Side-chain swaps in a nanobody against an EF-hand domain-containing protein

The target is an EF-hand domain-containing protein from Streptosporangiales: MTFTLLVWHEPAPISREQAAGTDLAGLAPGPAVAAFADEFGKLRPEAAPEVVEDRYARVTLAPENVDELSTEVFALARAHGLVCWDPERELVHNPGPAGVYEGMQLHTGDGLIVLDPDLGLIRDALARLGPGNPFAALVVFGRHFVQASPEEGGFELEYKDSVKGVLYRTHVGDVAEVQRAFQEYAMDGRGFLERHDWAEV

The starting nanobody, numbered sequentially along its chain, is: QVQLQESGGGLVQAGGSLRLSCAASGSTISKSLVGWYRQAPGKQRELVAVIFGGLTLTADSVKGRFTISRDNAKNTVYLQMDSLRPEDTAVYYCNALVSGRIVRDYWGQGTQVTVSS

The predicted pose of the binder on its target:
Amino acid sequence: MTFTLLVWHEPAPISREQAAGTDLAGLAPGPAVAAFADEFGKLRPEAAPEVVEDRYARVTLAPENVDELSTEVFALARAHGLVCWDPERELVHNPGPAGVYEGMQLHTGDGLIVLDPDLGLIRDALARLGPGNPFAALVVFGRHFVQASPEEGGFELEYKDSVKGVLYRTHVGDVAEVQRAFQEYAMDGRGFLERHDWAEV
Amino acid sequence: QVQLQESGGGLVQAGGSLRLSCAASGSTISKSLVGWYRQAPGKQRELVAVIFGGLTLTADSVKGRFTISRDNAKNTVYLQMDSLRPEDTAVYYCNALVSGRIVRDYWGQGTQVTVSS
Repeated sequence: MTFTLLVWHEPAPISREQAAGTDLAGLAPGPAVAAFADEFGKLRPEAAPEVVEDRYARVTLAPENVDELSTEVFALARAHGLVCWDPERELVHNPGPAGVYEGMQLHTGDGLIVLDPDLGLIRDALARLGPGNPFAALVVFGRHFVQASPEEGGFELEYKDSVKGVLYRTHVGDVAEVQRAFQEYAMDGRGFLERHDWAEV
Repeated sequence: QVQLQESGGGLVQAGGSLRLSCAASGSTISKSLVGWYRQAPGKQRELVAVIFGGLTLTADSVKGRFTISRDNAKNTVYLQMDSLRPEDTAVYYCNALVSGRIVRDYWGQGTQVTVSS
């Protein structure tokens, strides 16, 4: 069993639907894909990317390493201004737009870890919450995080102030409210704290 | 219950080296976000370094001198501190974001590092 990630150039952010429908053979060749592949291949020779006509790269990962190496692929693709398509999760990683916190991380219950996630990816990842993916967290390490998990009637939404050690919790009925809160948080907004009945835990 | 235990602090001359350890119990931290903060007297706690997956982030003030690493077999994260300076004197705290069915964060008790001139 192997996992495949696809990396290519887009001039602007794309939706997950656009990524899924991309005609890879029709992409224009360019230097960024080969540069990404050369750099990742030196870092991880065991998972050296396959570059197809300078149009896209295919990265094949063994199951035992997929979570760790995927995180590295996402970060390096972003550094080269490239999109990364994860067909297993049906998620696209765009180089941007990202939130305002350098080093912010998205974590999910099914093992996704993304450094500096774009706002579209945050929205799409939250739509995947469910039994096999029991949480998503958007984290500024050591400072604060937001977390969501499915529960009866909707979602538990948490905000942690890690410096003060205070945890706040609420319930929201719709994933759209979770998506809104996470994107606000990514942009240093706290409007979600004013919209719901929060309790200190 | 997850517990984090720092060790390896002490008194060292400027230019010297120390290796701090953060040993975790109660959960495996191999896939967790783990890092180090430090707090000097009268100052705010500041990030030193963090490791997650195969990536690391290191504060500019210690870049090139401090290296964070992980030993999954020992469930332990290390901070190698080289070329120590008096301004590195602080209590160093391990911090972890641990994922289970939900995410929780934990802090260690801290270990003192004192760098004499």

Every structure here is predicted, and every verdict on binding is computed from those structures rather than measured.

The first mutant combines Gly53→Ser in the binder's CDR2 with Arg104→Gln in CDR3. The modelled interaction gets much weaker. Ser53 adds hydrogen bonds to target Glu68 and Glu72, but Gln104 finds no steady partner, whereas arginine forms a salt bridge with target Glu158. Losing that charge pair may outweigh the new bonds, though the two swaps cannot be separated. The starting design remains the baseline.

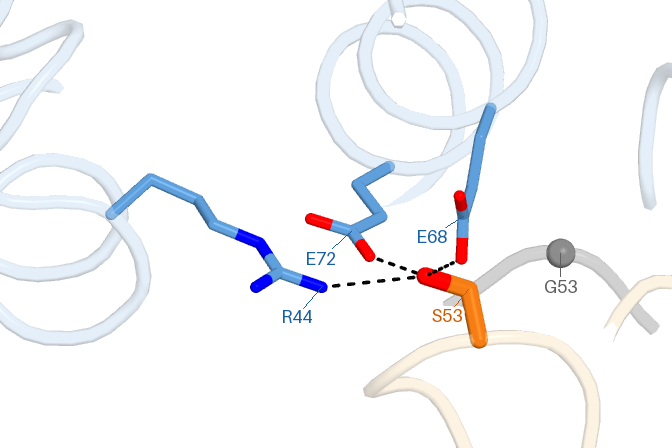
Gly53→Ser near target Arg44, Glu68 and Glu72, with the old residue gray, the new one orange and the target's residues blue. Each close-up shows one of several predicted models, with close polar atoms joined by dashes; the text follows the consensus of the predictions, so the two can differ.

Next comes Gly53→Ala alone, and the predicted effect is positive. Glycine only grazes target Glu68, while alanine rests its methyl group on Thr71 in a target helix. Filling a small gap plausibly explains the gain, even though binder Phe52 lets go of Thr71 and binder Leu97 of target His107. Ala53 joins the baseline.

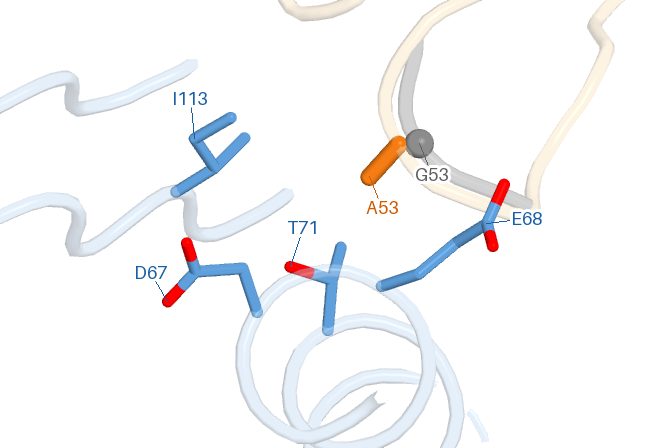
Gly53→Ala beside target Asp67, Glu68, Thr71 and Ile113.

With Leu33→Tyr in CDR1 and Val103→Gln in CDR3, the mutant ranks far worse. In the baseline, Leu33 touches target Gln105, His107 and Phe141, and Val103 nestles among target Phe135, Ala137 and Phe145 while its backbone hydrogen-bonds to Gln147. The mutant cannot be placed reliably. Tyrosine may be too bulky, or glutamine too polar for a greasy patch.

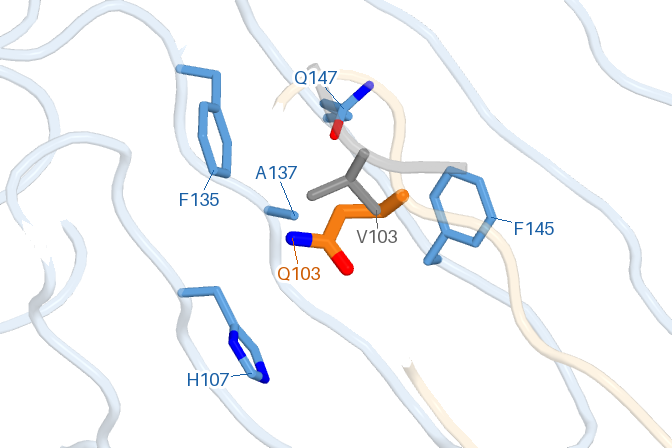
Val103→Gln among target Phe135, Ala137, Phe145 and Gln147.

Pairing Ala53→Leu with Ile102→Lys in CDR3 leaves the modelled interaction about the same, so neither is kept. Leu53 leans on target Glu68 instead of Thr71. Lys102 replaces a scarcely engaged isoleucine and forms salt bridges with target Glu156 and Glu158, but it also approaches target Arg169, whose like charge may offset the attraction.

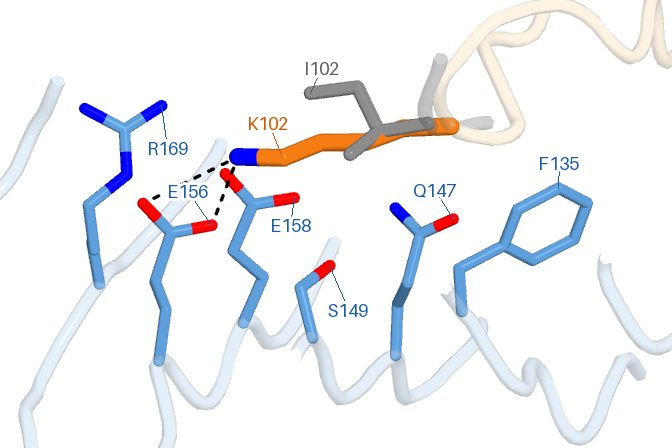
Ile102→Lys near target Gln147, Glu156, Glu158 and Arg169.

Gly35→Arg, in CDR1, is expected to hurt badly. The glycine lies just within reach of target Phe141, and with arginine no dependable complex emerges. A long, charged side chain probably cannot fit where several binder residues already close around that ring.

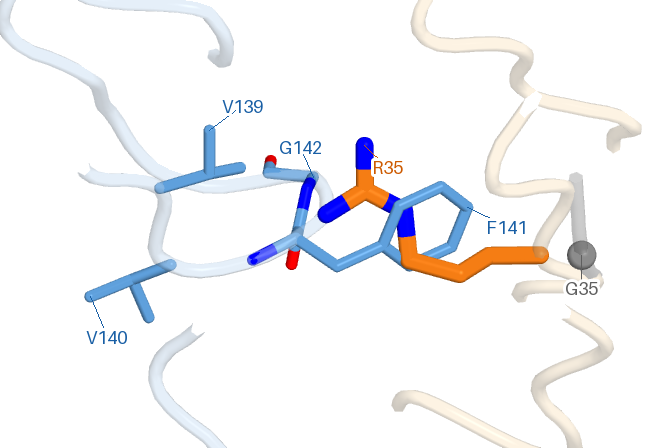
Gly35→Arg laid onto the baseline pose, by target Val139, Phe141 and Gly142.

Asn95→Val, in CDR3, has essentially no predicted effect and is not adopted. Both side chains sit against target Phe141, suggesting that their similar size matters more than their polarity. Elsewhere, binder Lys31 loses its salt bridge to target Asp67, and binder Trp107 its hydrogen bond to the backbone of target Ser162, at no evident net cost.

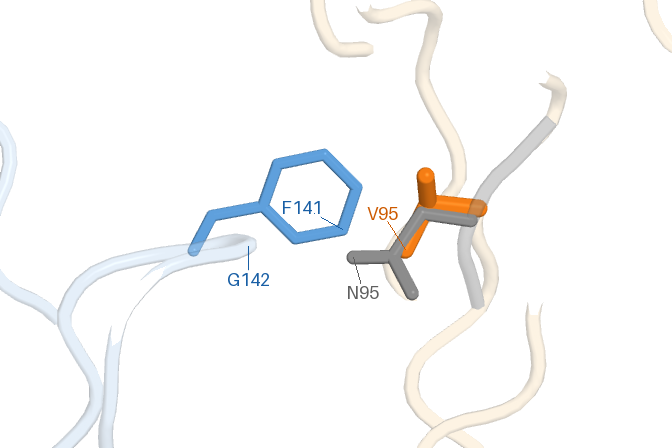
Asn95→Val next to target Phe141 and Gly142.

When CDR3 takes both Arg101→Ala and Arg104→Phe, the modelled interface deteriorates sharply. Binder position 101 only brushes target Pro134 and Phe135 either way, whereas Phe104 forfeits the salt bridge to target Glu158 and gains no lasting contact. Both mutants that remove Arg104 fare poorly, which points to that bridge, although each carries a second swap.

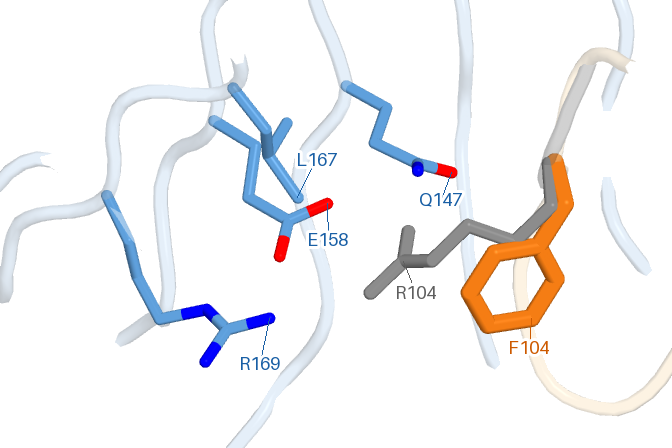
Arg104→Phe near target Gln147, Glu158, Leu167 and Arg169.

Asp105→Asn, also in CDR3, has a strongly negative predicted effect. The binder's aspartate lies against target Phe145, pairs with the charge of Lys160 and hydrogen-bonds to Ser162. Asparagine has nearly the same shape but is neutral, and the prediction settles on no trustworthy arrangement. The negative charge therefore looks like the important feature.

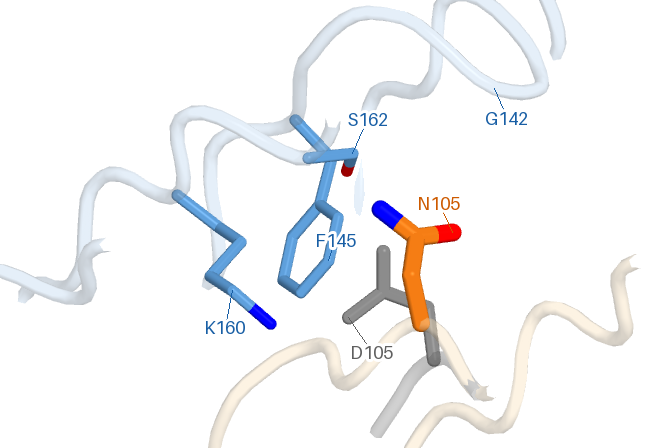
Asp105→Asn laid onto the baseline pose, with target Phe145, Lys160 and Ser162.

At the same position, Asp105→Lys makes the modelled interaction far weaker. There is no credible placement from which to read new contacts, but reversing the charge would presumably turn attraction to target Lys160 into repulsion. The baseline keeps its aspartate.

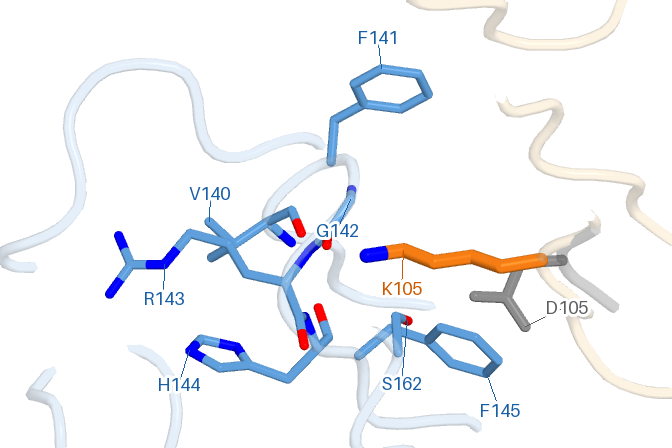
Asp105→Lys laid onto the baseline pose, near target Arg143, Phe145 and Ser162.

With Phe52→Val in CDR2, the modelled interface improves. Phenylalanine contacts target Gln105 and Leu115, while valine contacts Gln105 and Ile113. A compact hydrophobic side chain may sit more comfortably against these target strands, though the contacts alone do not explain the gain. The baseline now carries Val52 and Ala53.

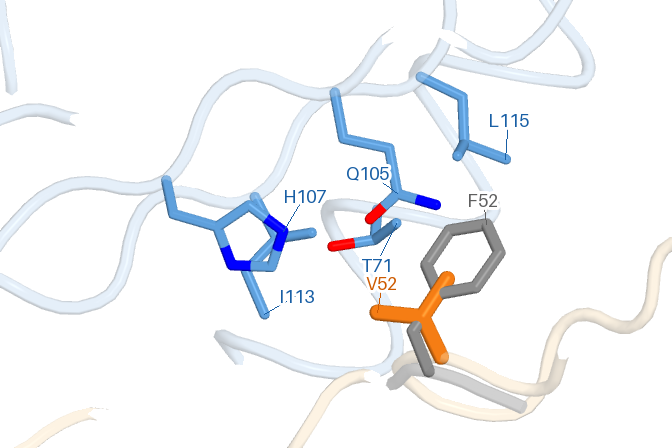
Phe52→Val facing target Gln105, Ile113 and Leu115.

The Asp105→Tyr mutant ranks much worse. The nanobody adopts a different pose, with Tyr105 against target Glu68 and Thr71 and a backbone hydrogen bond to Glu72. These contacts replace the aspartate's links to target Phe145, Lys160 and Ser162, consistent with the acidic side chain helping to hold the original orientation.

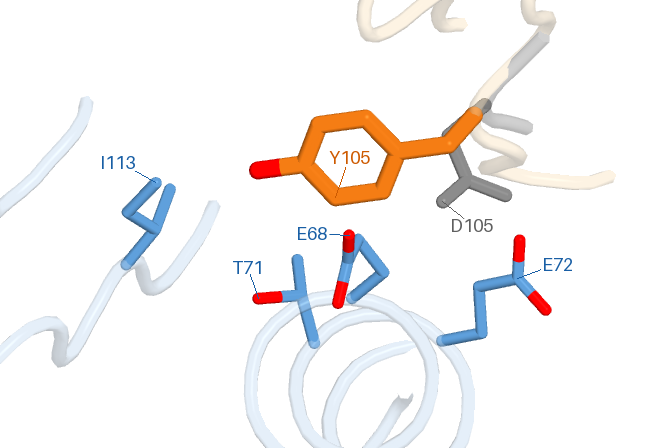
Asp105→Tyr by target Glu68, Thr71 and Glu72, with the baseline binder laid onto the mutant's pose.

Ala53→Phe is expected neither to help nor to hurt. In the current baseline, alanine touches target Glu68 and Thr71, and the ring extends this to Asp67 and Ile113. There is evidently room, but covering acidic residues with a hydrophobic ring may cost as much as the extra packing returns. Alanine stays.

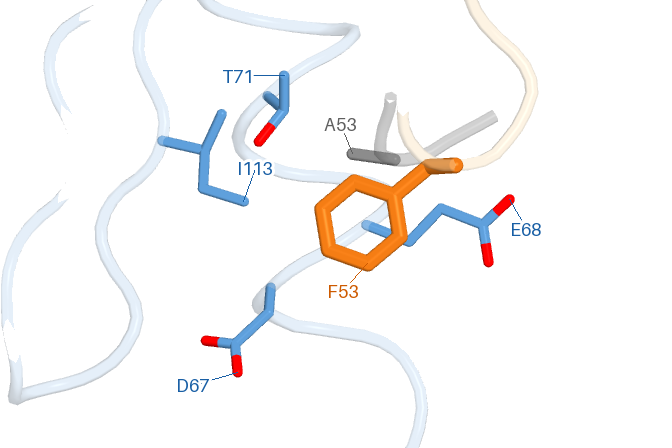
Ala53→Phe beside target Asp67, Glu68, Thr71 and Ile113.

Leu33→Thr and Ile102→Arg come together, and the modelled interaction gets stronger. Thr33 preserves leucine's packing against target Gln105 and Phe141, and adds a hydrogen bond to Gln105, a natural partner for a hydroxyl. Arg102 trades contact with target Gln147 for a salt bridge to Glu158, close to the positive Arg169. Either swap could be responsible, and both enter the baseline.

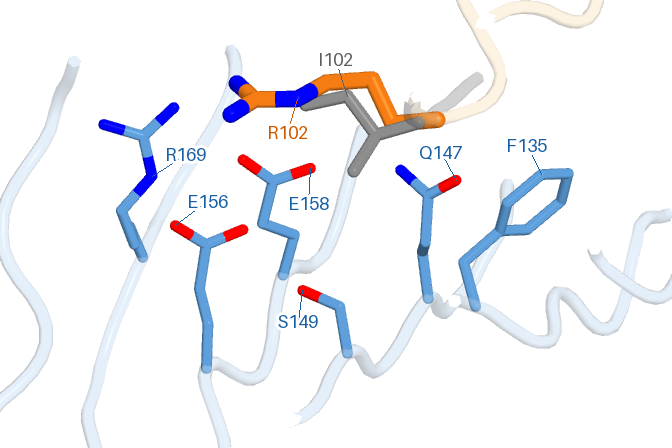
Ile102→Arg near target Gln147, Glu156, Glu158 and Arg169.

In CDR2, Gly54→Ser with Leu55→Ile ranks level with the baseline and is not carried forward. Where glycine hardly reaches the target, serine meets Glu68 and hydrogen-bonds to Glu72. Ile55 retains leucine's contacts with target Thr71, Glu72 and Leu115. The new hydrogen bond may do little more than replace one with water.

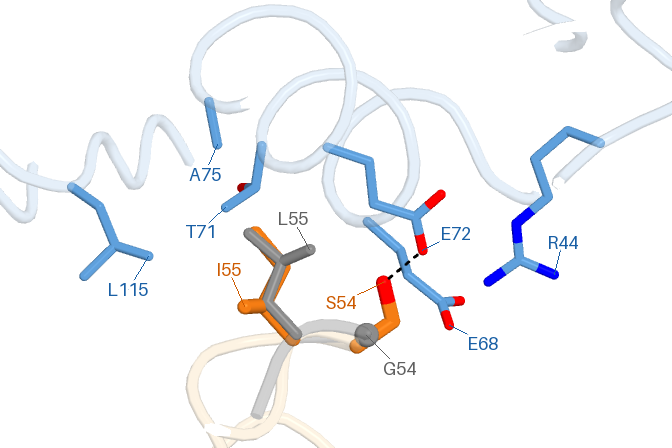
Gly54→Ser and Leu55→Ile alongside target Glu68, Thr71, Glu72 and Leu115.

After Arg102→Tyr, the modelled interface is about as good as before. The salt bridge from this position to target Glu158 disappears, and tyrosine merely skims target Phe135 and Gln147. That bridge thus seems dispensable, hinting that binder Thr33 contributes more to the earlier joint gain, although Thr33 is not tested alone. The baseline is unchanged.

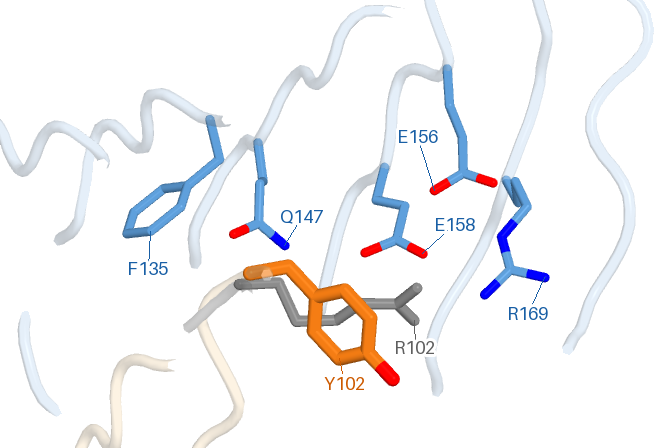
Arg102→Tyr with target Phe135, Gln147, Glu158 and Arg169.

For Arg102→Lys, the predicted effect is roughly neutral. Lysine keeps the bridge to target Glu158, adds another to Glu156 and lies along Gln147, still close to Arg169. Extra charge pairs apparently buy little on this patch of mixed charge, and the binder retains Arg102.

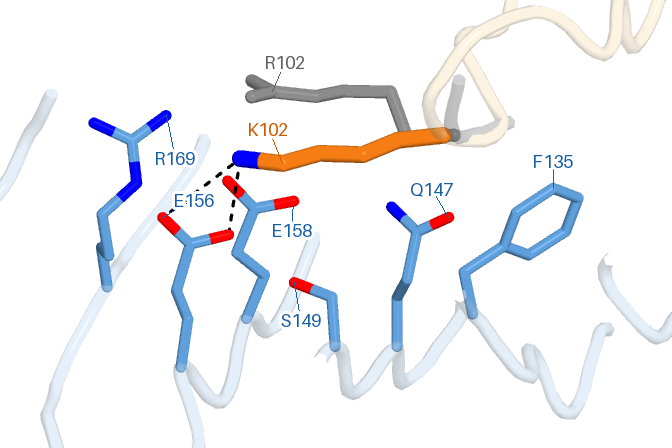
Arg102→Lys near target Gln147, Glu156, Glu158 and Arg169.

The best design overall carries Leu33→Thr, Phe52→Val, Gly53→Ala and Ile102→Arg. It ranks far better than the start, and its interface is predicted with confidence. Its sequence is: QVQLQESGGGLVQAGGSLRLSCAASGSTISKSTVGWYRQAPGKQRELVAVIVAGLTLTADSVKGRFTISRDNAKNTVYLQMDSLRPEDTAVYYCNALVSGRRVRDYWGQGTQVTVSS

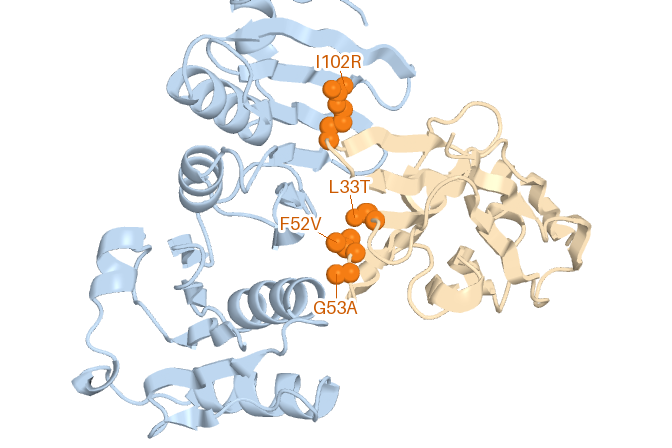
The whole final complex, with the target pale blue, the binder pale orange and the side chains that differ from the start as orange spheres.

The predictions favor a binder that surrounds target Phe141 with Thr33, Tyr37, Leu47, Val50 and Asn95, and covers the hydrophobic patch around target Phe145 with Leu97 and Val103. The clearest requirement is binder Asp105 opposite target Lys160 and Ser162, where amide, basic and aromatic replacements all rank far worse. Binder Arg104 opposite target Glu158 also appears important, on evidence from paired swaps.

In CDR2, the predictions favor modest hydrophobic side chains: valine at 52, alanine at 53, where more bulk adds nothing, and leucine or isoleucine at 55. A small hydrogen-bonding residue seems to suit binder position 33, while 102 accepts arginine, lysine or tyrosine. The changes to avoid are removing the charge at 105, putting a large charged residue at 35 and, less certainly, neutralizing 104, enlarging 33 or making 103 polar.